# An antibody Fv against a YafQ family toxin

The starting design was an antibody Fv modelled against a type II toxin-antitoxin system YafQ family toxin from a Synergistaceae bacterium.

Target: MRSVRQTRQTAAFKRDFKREIKRASRHILKERLWGVVAALTMGSPLDPSYRDHPLGGNWRGHRECHIAPDLLLLYYLSEDALTLVRLGSHAELFGL

Starting design: VH: QVQLVQSGAEVKKPGASVKLSCKASGYTSTNYKVHWVRQAPGQSLEWLGWIDFPSGITQYSQKFQDRVTITRDTSARTSYMELSSLRSGDTAVYFCARTTDNPDEGYIAYWGKGTLVTVSS VL: DIQMTQSPDSLAVSLGERATINCKSSQSLFFSSNGKNELAWYQQKPGQPPKVLIYWASTRYSGVPDRFSASGSGTDFTLTISSLQAADVAVYYCHQYLSIRDTFGQGTKVEIK

Predicted structure:
């Protein structure tokens, strides 16, 4: 039986999520976002379609995966927690 | 222009703790990391850790992880570094420093003037 | 952790002559996702905080004079001052920011011969 990570959310993620649930269908968020969260909390591998990868530069230590075309989840994994950091388009999260 | 304003010099006895502050001015963005780096007299730069300012996520040097705690107050645009169980070898200038807010740029661009901490027996 | 080793520890160079500082990392600093080497160079004059000179191994920070240049990739990096000036007397540090834990080289002191 595997240990399950606790899930945490930043204030920025909570605001991002409220914004995205108004835009995207609830189906996309329920299926793909929570699918990623479930897999990461259980330590299961992510489907390659998420294009999960580490970030560098100012975001090093964080990871990015693709919930949908131009909808990114930025997250941080520690030994005992999954922290959801941001949710949004490339432009919204990284700026111009 | 970005400025990092650090708290004043400290004199401490062995076994005490010190908490230093570092306030950023001149920016509205908080999308950066704050680093803490120290330098003992005549010695090299020694990295203590960073804090991701928006999320509060930290990473520490293995050497210091048991004694250092880095925090921030987002509304005050201030980072704090606390070093506990001080000993004479902790006498150093403590710099805060930060990245740009460009997501692709991970180097340290801005440095405070440093705070001298003297630990004397 | 990634170890960073500079050579030489100190260097004496005549005014107008070339100064060369080397930095070696224990692991490659190349980040495949962005195609950059995550290495920076800093200058520190006595009594002052460090100032960034170079990032991404070879990119000059804004306002840094052309006489400062840098090269290298993977594990081997070089900072060059093409024509040393009195203002360049300082300690120079390399810094890796690839790992989640940063490390600095031990520093190279540059003096006028």
């Amino acid at each position: 039986m595997r240990s399950v990570r606790q899930t945490r959310q930043t204030a920025a993620f909570k605001r991002d999520f409220k914004r995205e649930i108004k835009r995207a269908s609830r189906h996309i968020l329920k299926e793909r976002l929570w699918g990623v969260v479930a897999a990461l909390t259980m330590g299961s591998p992510l489907d390659p379609s998420y294009r999960d990868h580490p970030l560098g530069g100012n975001w090093r230590g964080h990871r990015e995966c693709h919930i949908a075309p131009d909808l990114l989840l930025l997250y941080y994994l520690s030994e005992d927690a999954l922290t959801l950091v941001r949710l949004g388009s490339h432009a919204e999260l990284f700026g111009l | 222009q970005v400025q990092l304003v650090q708290s004043g010099a400290e004199v401490k006895k062995p076994g005490a703790s010190v908490k230093l502050s570092c306030k950023a001015s001149g920016y509205t963005s908080t999308n950066y990391k704050v680093h803490w780096v120290r330098q003992a007299p005549g010695q090299s730069l020694e990295w203590l850790g960073w804090i991701d300012f928006p999320s509060g996520i930290t990473q520490y040097s293995q050497k210091f992880q048991d004694r250092v705690t880095i925090t921030r107050d987002t509304s005050a645009r201030t980072s704090y570094m606390e070093l506990s169980s001080l000993r004479s070898g902790d006498t150093a200038v403590y710099f805060c420093a930060r990245t740009t807010d460009n997501p692709d740029e991970g180097y340290i661009a801005y440095w405070g003037k440093g705070t001298l901490v003297t630990v004397s027996s | 952790d990634i170890q960073m080793t500079q050579s030489p520890d100190s260097l004496a160079v005549s005014l107008g002559e070339r100064a060369t500082i080397n930095c070696k990392s224990s692991q490659s600093l190349f980040f495949s996702s962005n195609g950059k080497n995550e290495l920076a160079w800093y200058q520190q004059k006595p009594g002052q905080p460090p100032k960034v000179l170079i990032y991404w191994a070879s990119t000059r920070y804004s306002g840094v004079p052309d006489r400062f240049s840098a090269s290298g990739s993977g594990t081997d990096f070089t900072l060059t001052i093409s024509s040393l000036q009195a203002a360049d007397v300082a300690v120079y540090y390399c810094h890796q920011y690839l790992s989640i834990r940063d490390t600095f080289g031990q520093g190279t002191k540059v003096e006028i011969k």

Residues are numbered sequentially along each chain. None of these antibodies was made or assayed, so every structure and outcome is a prediction.

The Fv sat on the target loop running from P54 to H62. Heavy-chain CDR-H1 and CDR-H3 hydrogen-bonded to target N58, while CDR-H2 lay against target H62 and Y76. Light-chain CDR-L3 held target R60, and CDR-L1 covered target L55 and G56.

## The loops around target N58 and R60

The first variant was heavy-chain P103->E. This CDR-H3 proline packed against target F94 and shared a backbone hydrogen bond with target N58. The calculation strongly disfavored the swap and gave no reliable pose. Proline probably both shaped the loop and offered a nonpolar face to the aromatic ring, jobs that suit a flexible, charged glutamate poorly.

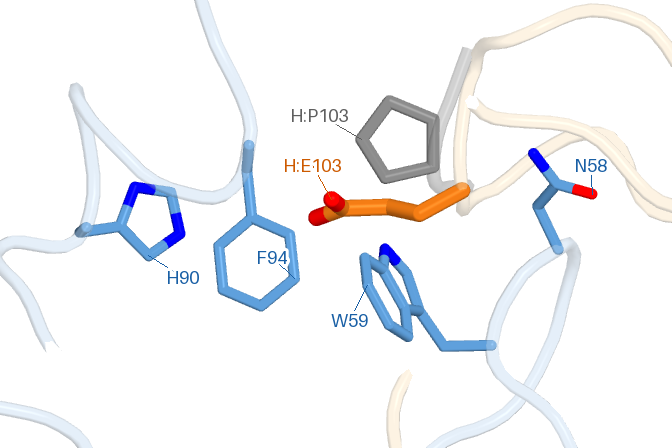
Heavy-chain P103->E overlaid on the earlier pose near target N58 and F94, with the old side chain gray, the new one orange and target residues blue. Throughout, dashed lines are the polar contacts of just the one model drawn; the text follows the consensus of the predictions, so the two can differ.

Heavy-chain S55->N came with light-chain Y97->D. The serine grazed target T10, H62 and V85, and the tyrosine's backbone hydrogen-bonded to target R60. This variant ranked far worse. It could not be placed with confidence, leaving no contacts to explain the loss or assign it to either swap.

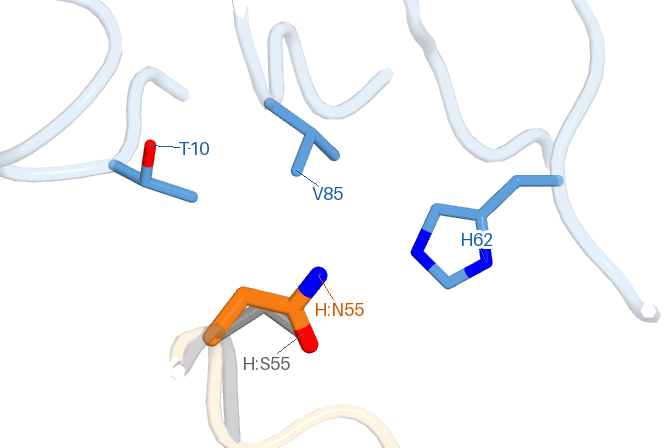
Heavy-chain S55->N overlaid on the earlier pose beside target T10, H62 and V85.

The next variant combined heavy-chain K33->H with light-chain F31->N and E38->T. The lysine hydrogen-bonded to the backbone of target N58 and R60, the phenylalanine covered target L55 and G56, and the glutamate brushed target G57. It was predicted to bind much more weakly, and its pose was uncertain. Disturbing both sides of the target loop at once may have been too much.

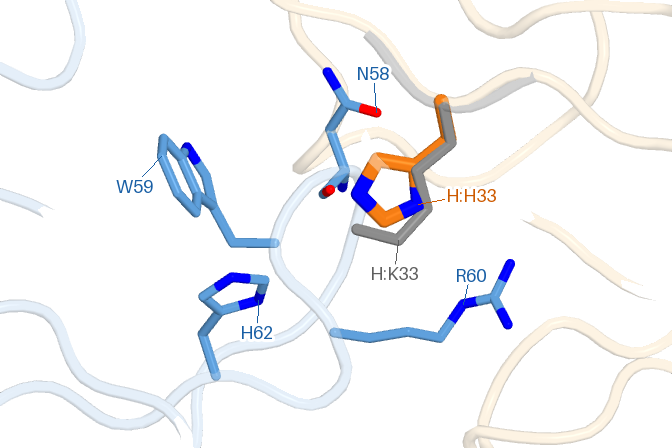
Heavy-chain K33->H overlaid on the earlier pose near target N58, W59, R60 and H62.

Heavy-chain P103->L revisited the proline against target N58 and F94, together with heavy-chain E105->Q, where the glutamate only skimmed target G57 and N58. The pair ranked far worse, again without a dependable pose. Leucine is nonpolar, so the proline's hold on the backbone may matter more than hydrophobicity alone, although the second swap clouds that inference.

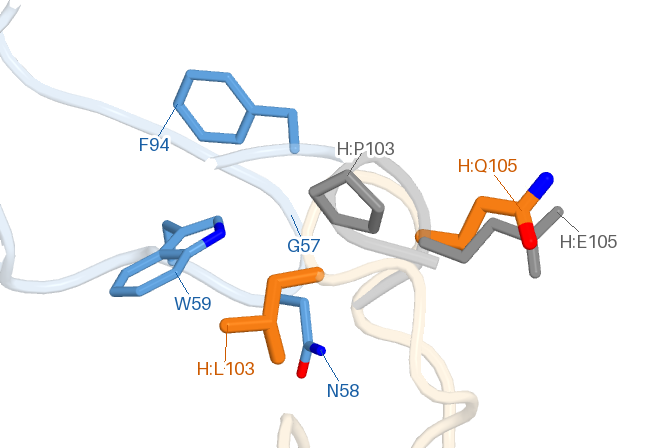
Heavy-chain P103->L and E105->Q overlaid on the earlier pose near target G57, N58, W59 and F94.

## The heavy chain beside target W59 and H62

In CDR-H1, heavy-chain N31->A and Y32->Q were made together. The asparagine's backbone hydrogen-bonded to target N58, which the tyrosine met only lightly. The calculation favored this variant, and it became the current lead. The alanine packed on target W59, while the glutamine stayed marginal. A small nonpolar group may suit the tryptophan, but neither swap was tried alone.

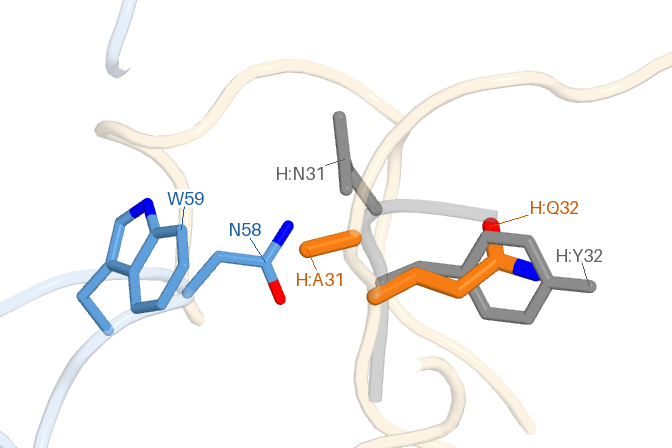
Heavy-chain N31->A and Y32->Q beside target N58 and W59.

Heavy-chain D52->H replaced a CDR-H2 aspartate that, in the current lead, scarcely reached target H62. It was predicted to bind more tightly and was carried forward. The histidine packed on target W59 and H62. Heavy-chain K33 now packed on target N58, heavy-chain P54 took over from A31 against target W59, and heavy-chain S55 hydrogen-bonded to target H62. A largely neutral side chain probably settles between these rings more easily than a carboxylate, which is costly to strip of water.

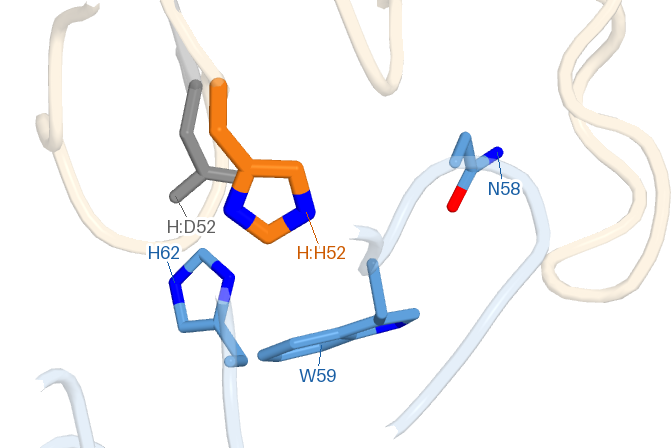
Heavy-chain D52->H beside target N58, W59 and H62.

Heavy-chain T99->F and D104->G were joined by light-chain Y97->I. The threonine packed on target N58, the aspartate grazed target G57, and the tyrosine's backbone bonded to target R60. The variant ranked far worse. The phenylalanine packed on target G57 and N58, the glycine stayed peripheral, and the isoleucine kept the backbone bond while packing on target R60. However, heavy-chain N102 and P103 lost their backbone bonds to target N58, and heavy-chain P54 left target W59. Added bulk or a floppier backbone may have displaced CDR-H3.

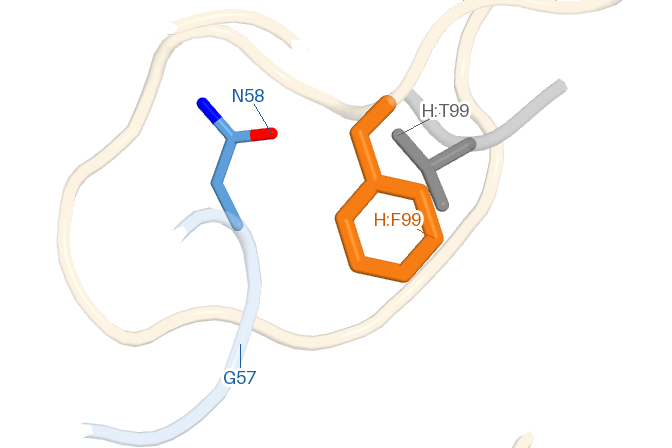
Heavy-chain T99->F beside target G57 and N58.

Heavy-chain K33->L, H52->N and P54->E followed. The lysine packed on target N58 with its positive charge close to target R60, the histidine lay against target W59 and H62, and the proline against target W59. This variant ranked better and became the current lead. Each new residue kept its predecessor's packing. The asparagine added a hydrogen bond to the backbone of target N58, and the backbone of heavy-chain G106 gained one to target R60. Relief of charge repulsion and the extra bonding plausibly helped, though the swaps cannot be credited separately.

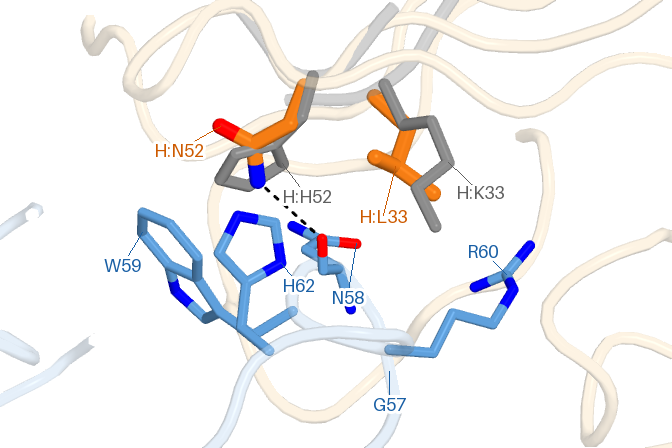
Heavy-chain H52->N and K33->L along target G57, N58, W59, R60 and H62.

## CDR-L3 and CDR-H3 at target R60

Light-chain Y97->L and D102->R changed residues that held target R60 through a backbone hydrogen bond and a salt bridge, respectively. The variant was predicted to bind more weakly. Both new residues only brushed target R60. Light-chain F31 and L98 picked up contacts with it, but light-chain S99 and heavy-chain G106 lost their bonds to it, and heavy-chain N102 let go of target N58. Giving up the salt bridge was a likely cost.

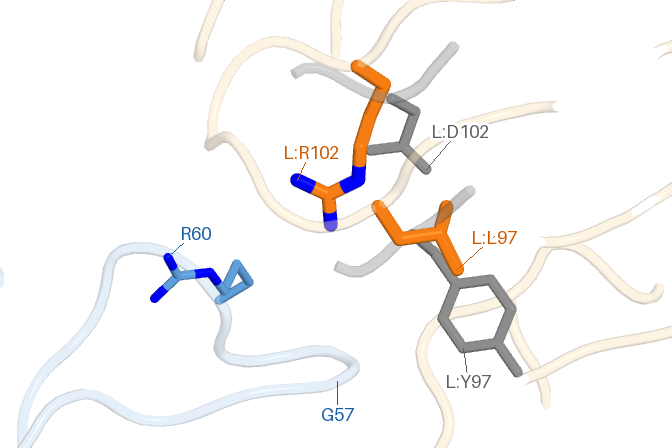
Light-chain D102->R and Y97->L near target G57 and R60.

Heavy-chain A31->V was paired with light-chain S99->K. Both old residues hydrogen-bonded through their backbones, the alanine to target N58 and the serine to target R60. The ranking was essentially unchanged, and the current lead stayed. Valine kept its bond, as a backbone contact allows. Lysine barely reached target R60, and light-chain Y97 lost its bond there too. The contacts do not explain why those losses cost so little.

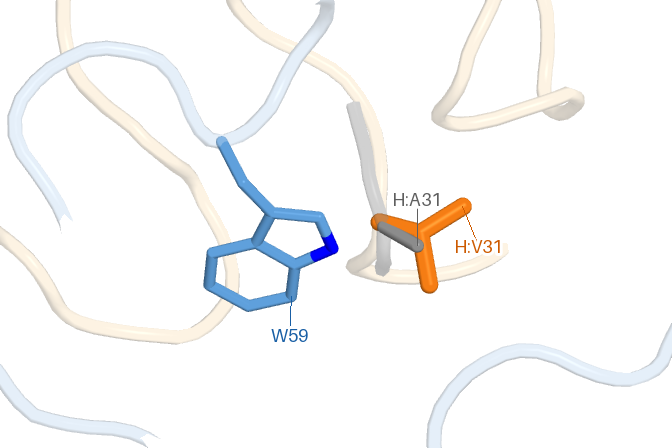
Heavy-chain A31->V beside target W59.

Next came heavy-chain G106->Y with light-chain L98->F. The glycine's backbone bonded to target N58 and R60, while the leucine lay at the fringe of target R60. The calculation strongly disfavored the pair. The phenylalanine remained peripheral and the tyrosine packed on target G57, but the glycine's bonds vanished, as did those from heavy-chain T100, N102 and P103 to target N58. CDR-H3 may need glycine's small size or backbone freedom here.

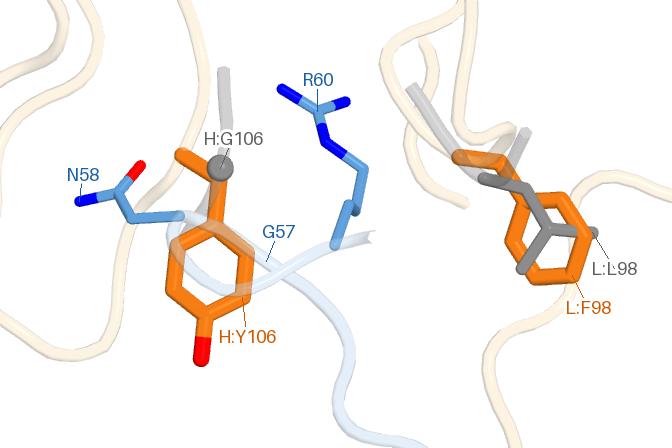
Heavy-chain G106->Y and light-chain L98->F near target G57, N58 and R60.

Heavy-chain G106->R altered the same glycine, alongside heavy-chain S55->V, where the serine hydrogen-bonded to target H62 and packed on target H62 and V85. Predicted binding was much weaker. The valine packed on target W59, V85 and R86, and the arginine bonded to the backbone of target G57 and packed on target R60. Despite further gains nearby, heavy-chain N52 lost target N58 and H62, and heavy-chain T99 stopped packing on target N58. The new contacts apparently could not replace the central ones.

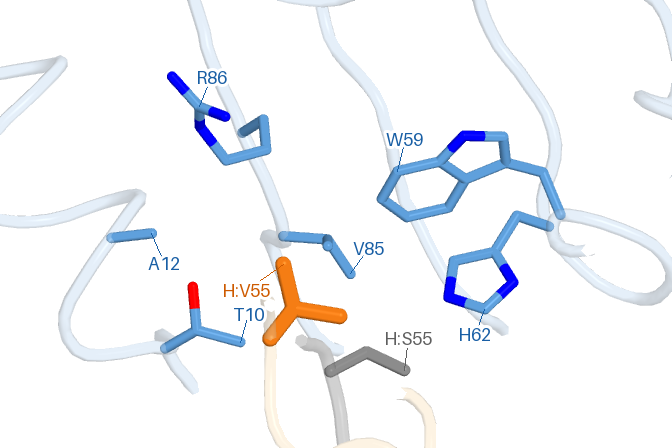
Heavy-chain S55->V among target T10, A12, W59, H62, V85 and R86.

Light-chain D102->Y changed only the aspartate that formed the salt bridge with target R60. It ranked far worse. The tyrosine found no lasting contact. Light-chain E38 and L98 engaged target R60 instead, but heavy-chain Q59, N102 and G106 lost hydrogen bonds to target Y76, N58 and R60, respectively. The aspartate probably positions the arginine as well as balancing its charge.

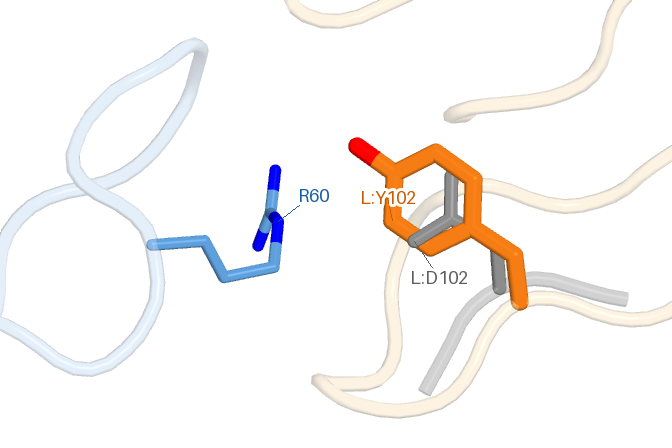
Light-chain D102->Y near target R60.

## The flanks of the target loop

Heavy-chain L33->S and light-chain F31->V shrank side chains that packed on target N58 and G56, respectively. The calculation disfavored this variant. The serine hydrogen-bonded to the backbone of target N58, but the valine made no stable contact, and heavy-chain G106 lost its bond to target R60. A new hydrogen bond seemingly did not repay the lost packing.

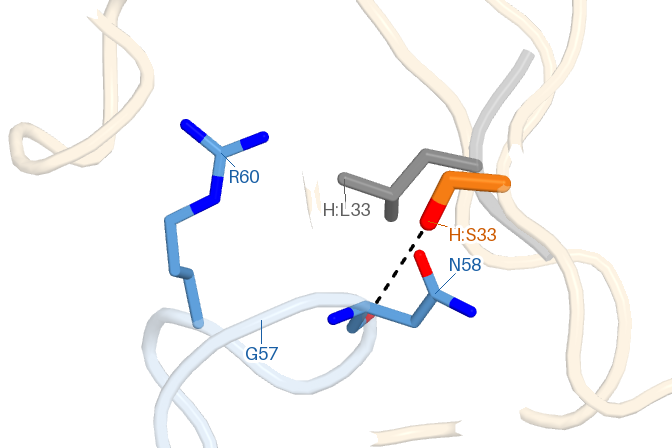
Heavy-chain L33->S near target G57, N58 and R60.

Heavy-chain E54->L and S55->G replaced the glutamate lying on target W59 and the serine engaging target H62 and V85. The variant was predicted to bind far more weakly. The leucine packed on target A12 and R86 instead, and the glycine only skimmed target T10 and V85. Losing both the tryptophan contact and the serine's hydroxyl probably loosened CDR-H2.

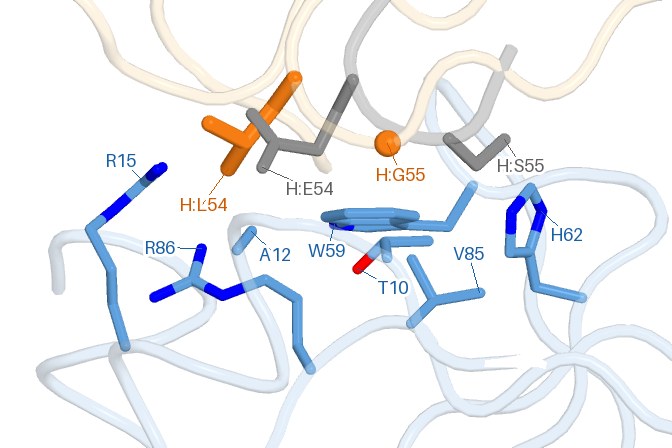
Heavy-chain E54->L and S55->G near target T10, A12, W59, H62, V85 and R86.

## The whole interface

The best design came from the heavy-chain K33->L, H52->N and P54->E variant. Relative to the start, it carried heavy-chain N31->A, Y32->Q, K33->L, D52->N and P54->E, with the light chain unchanged. It ranked far better than the start, and its predicted interface was confident.

Final design: VH: QVQLVQSGAEVKKPGASVKLSCKASGYTSTAQLVHWVRQAPGQSLEWLGWINFESGITQYSQKFQDRVTITRDTSARTSYMELSSLRSGDTAVYFCARTTDNPDEGYIAYWGKGTLVTVSS VL: DIQMTQSPDSLAVSLGERATINCKSSQSLFFSSNGKNELAWYQQKPGQPPKVLIYWASTRYSGVPDRFSASGSGTDFTLTISSLQAADVAVYYCHQYLSIRDTFGQGTKVEIK

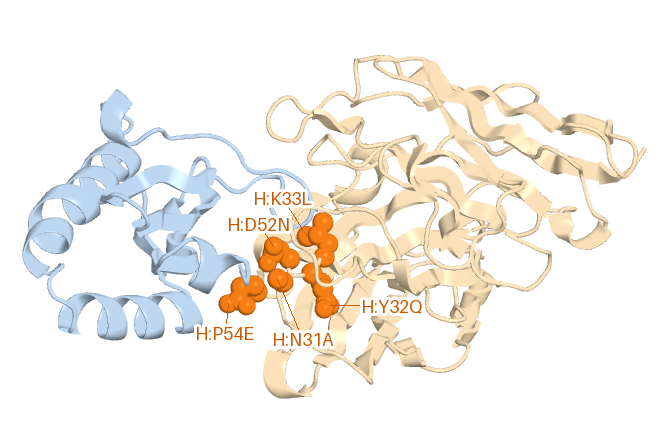
The final complex, with the target pale blue, the binder pale orange and side chains that differ from the start as orange spheres.

The predictions favor a binder that surrounds target N58 with hydrogen bonds, largely from the CDR-H3 backbone, with heavy-chain P103 against target F94. They favor an acidic partner for target R60 at light-chain 102, and a neutral residue at heavy-chain 52 against target W59 and H62. Single swaps support those choices at heavy-chain 103 and 52 and light-chain 102.

Combined swaps suggest, less firmly, leucine at heavy-chain 33, serine at heavy-chain 55 for target H62, glycine at heavy-chain 106, and the aromatic light-chain F31 over target G56. The predictions argue against adding bulk at heavy-chain 99 or 106, removing the salt bridge to target R60, or trading the hydrogen bonds around target N58 for packing elsewhere.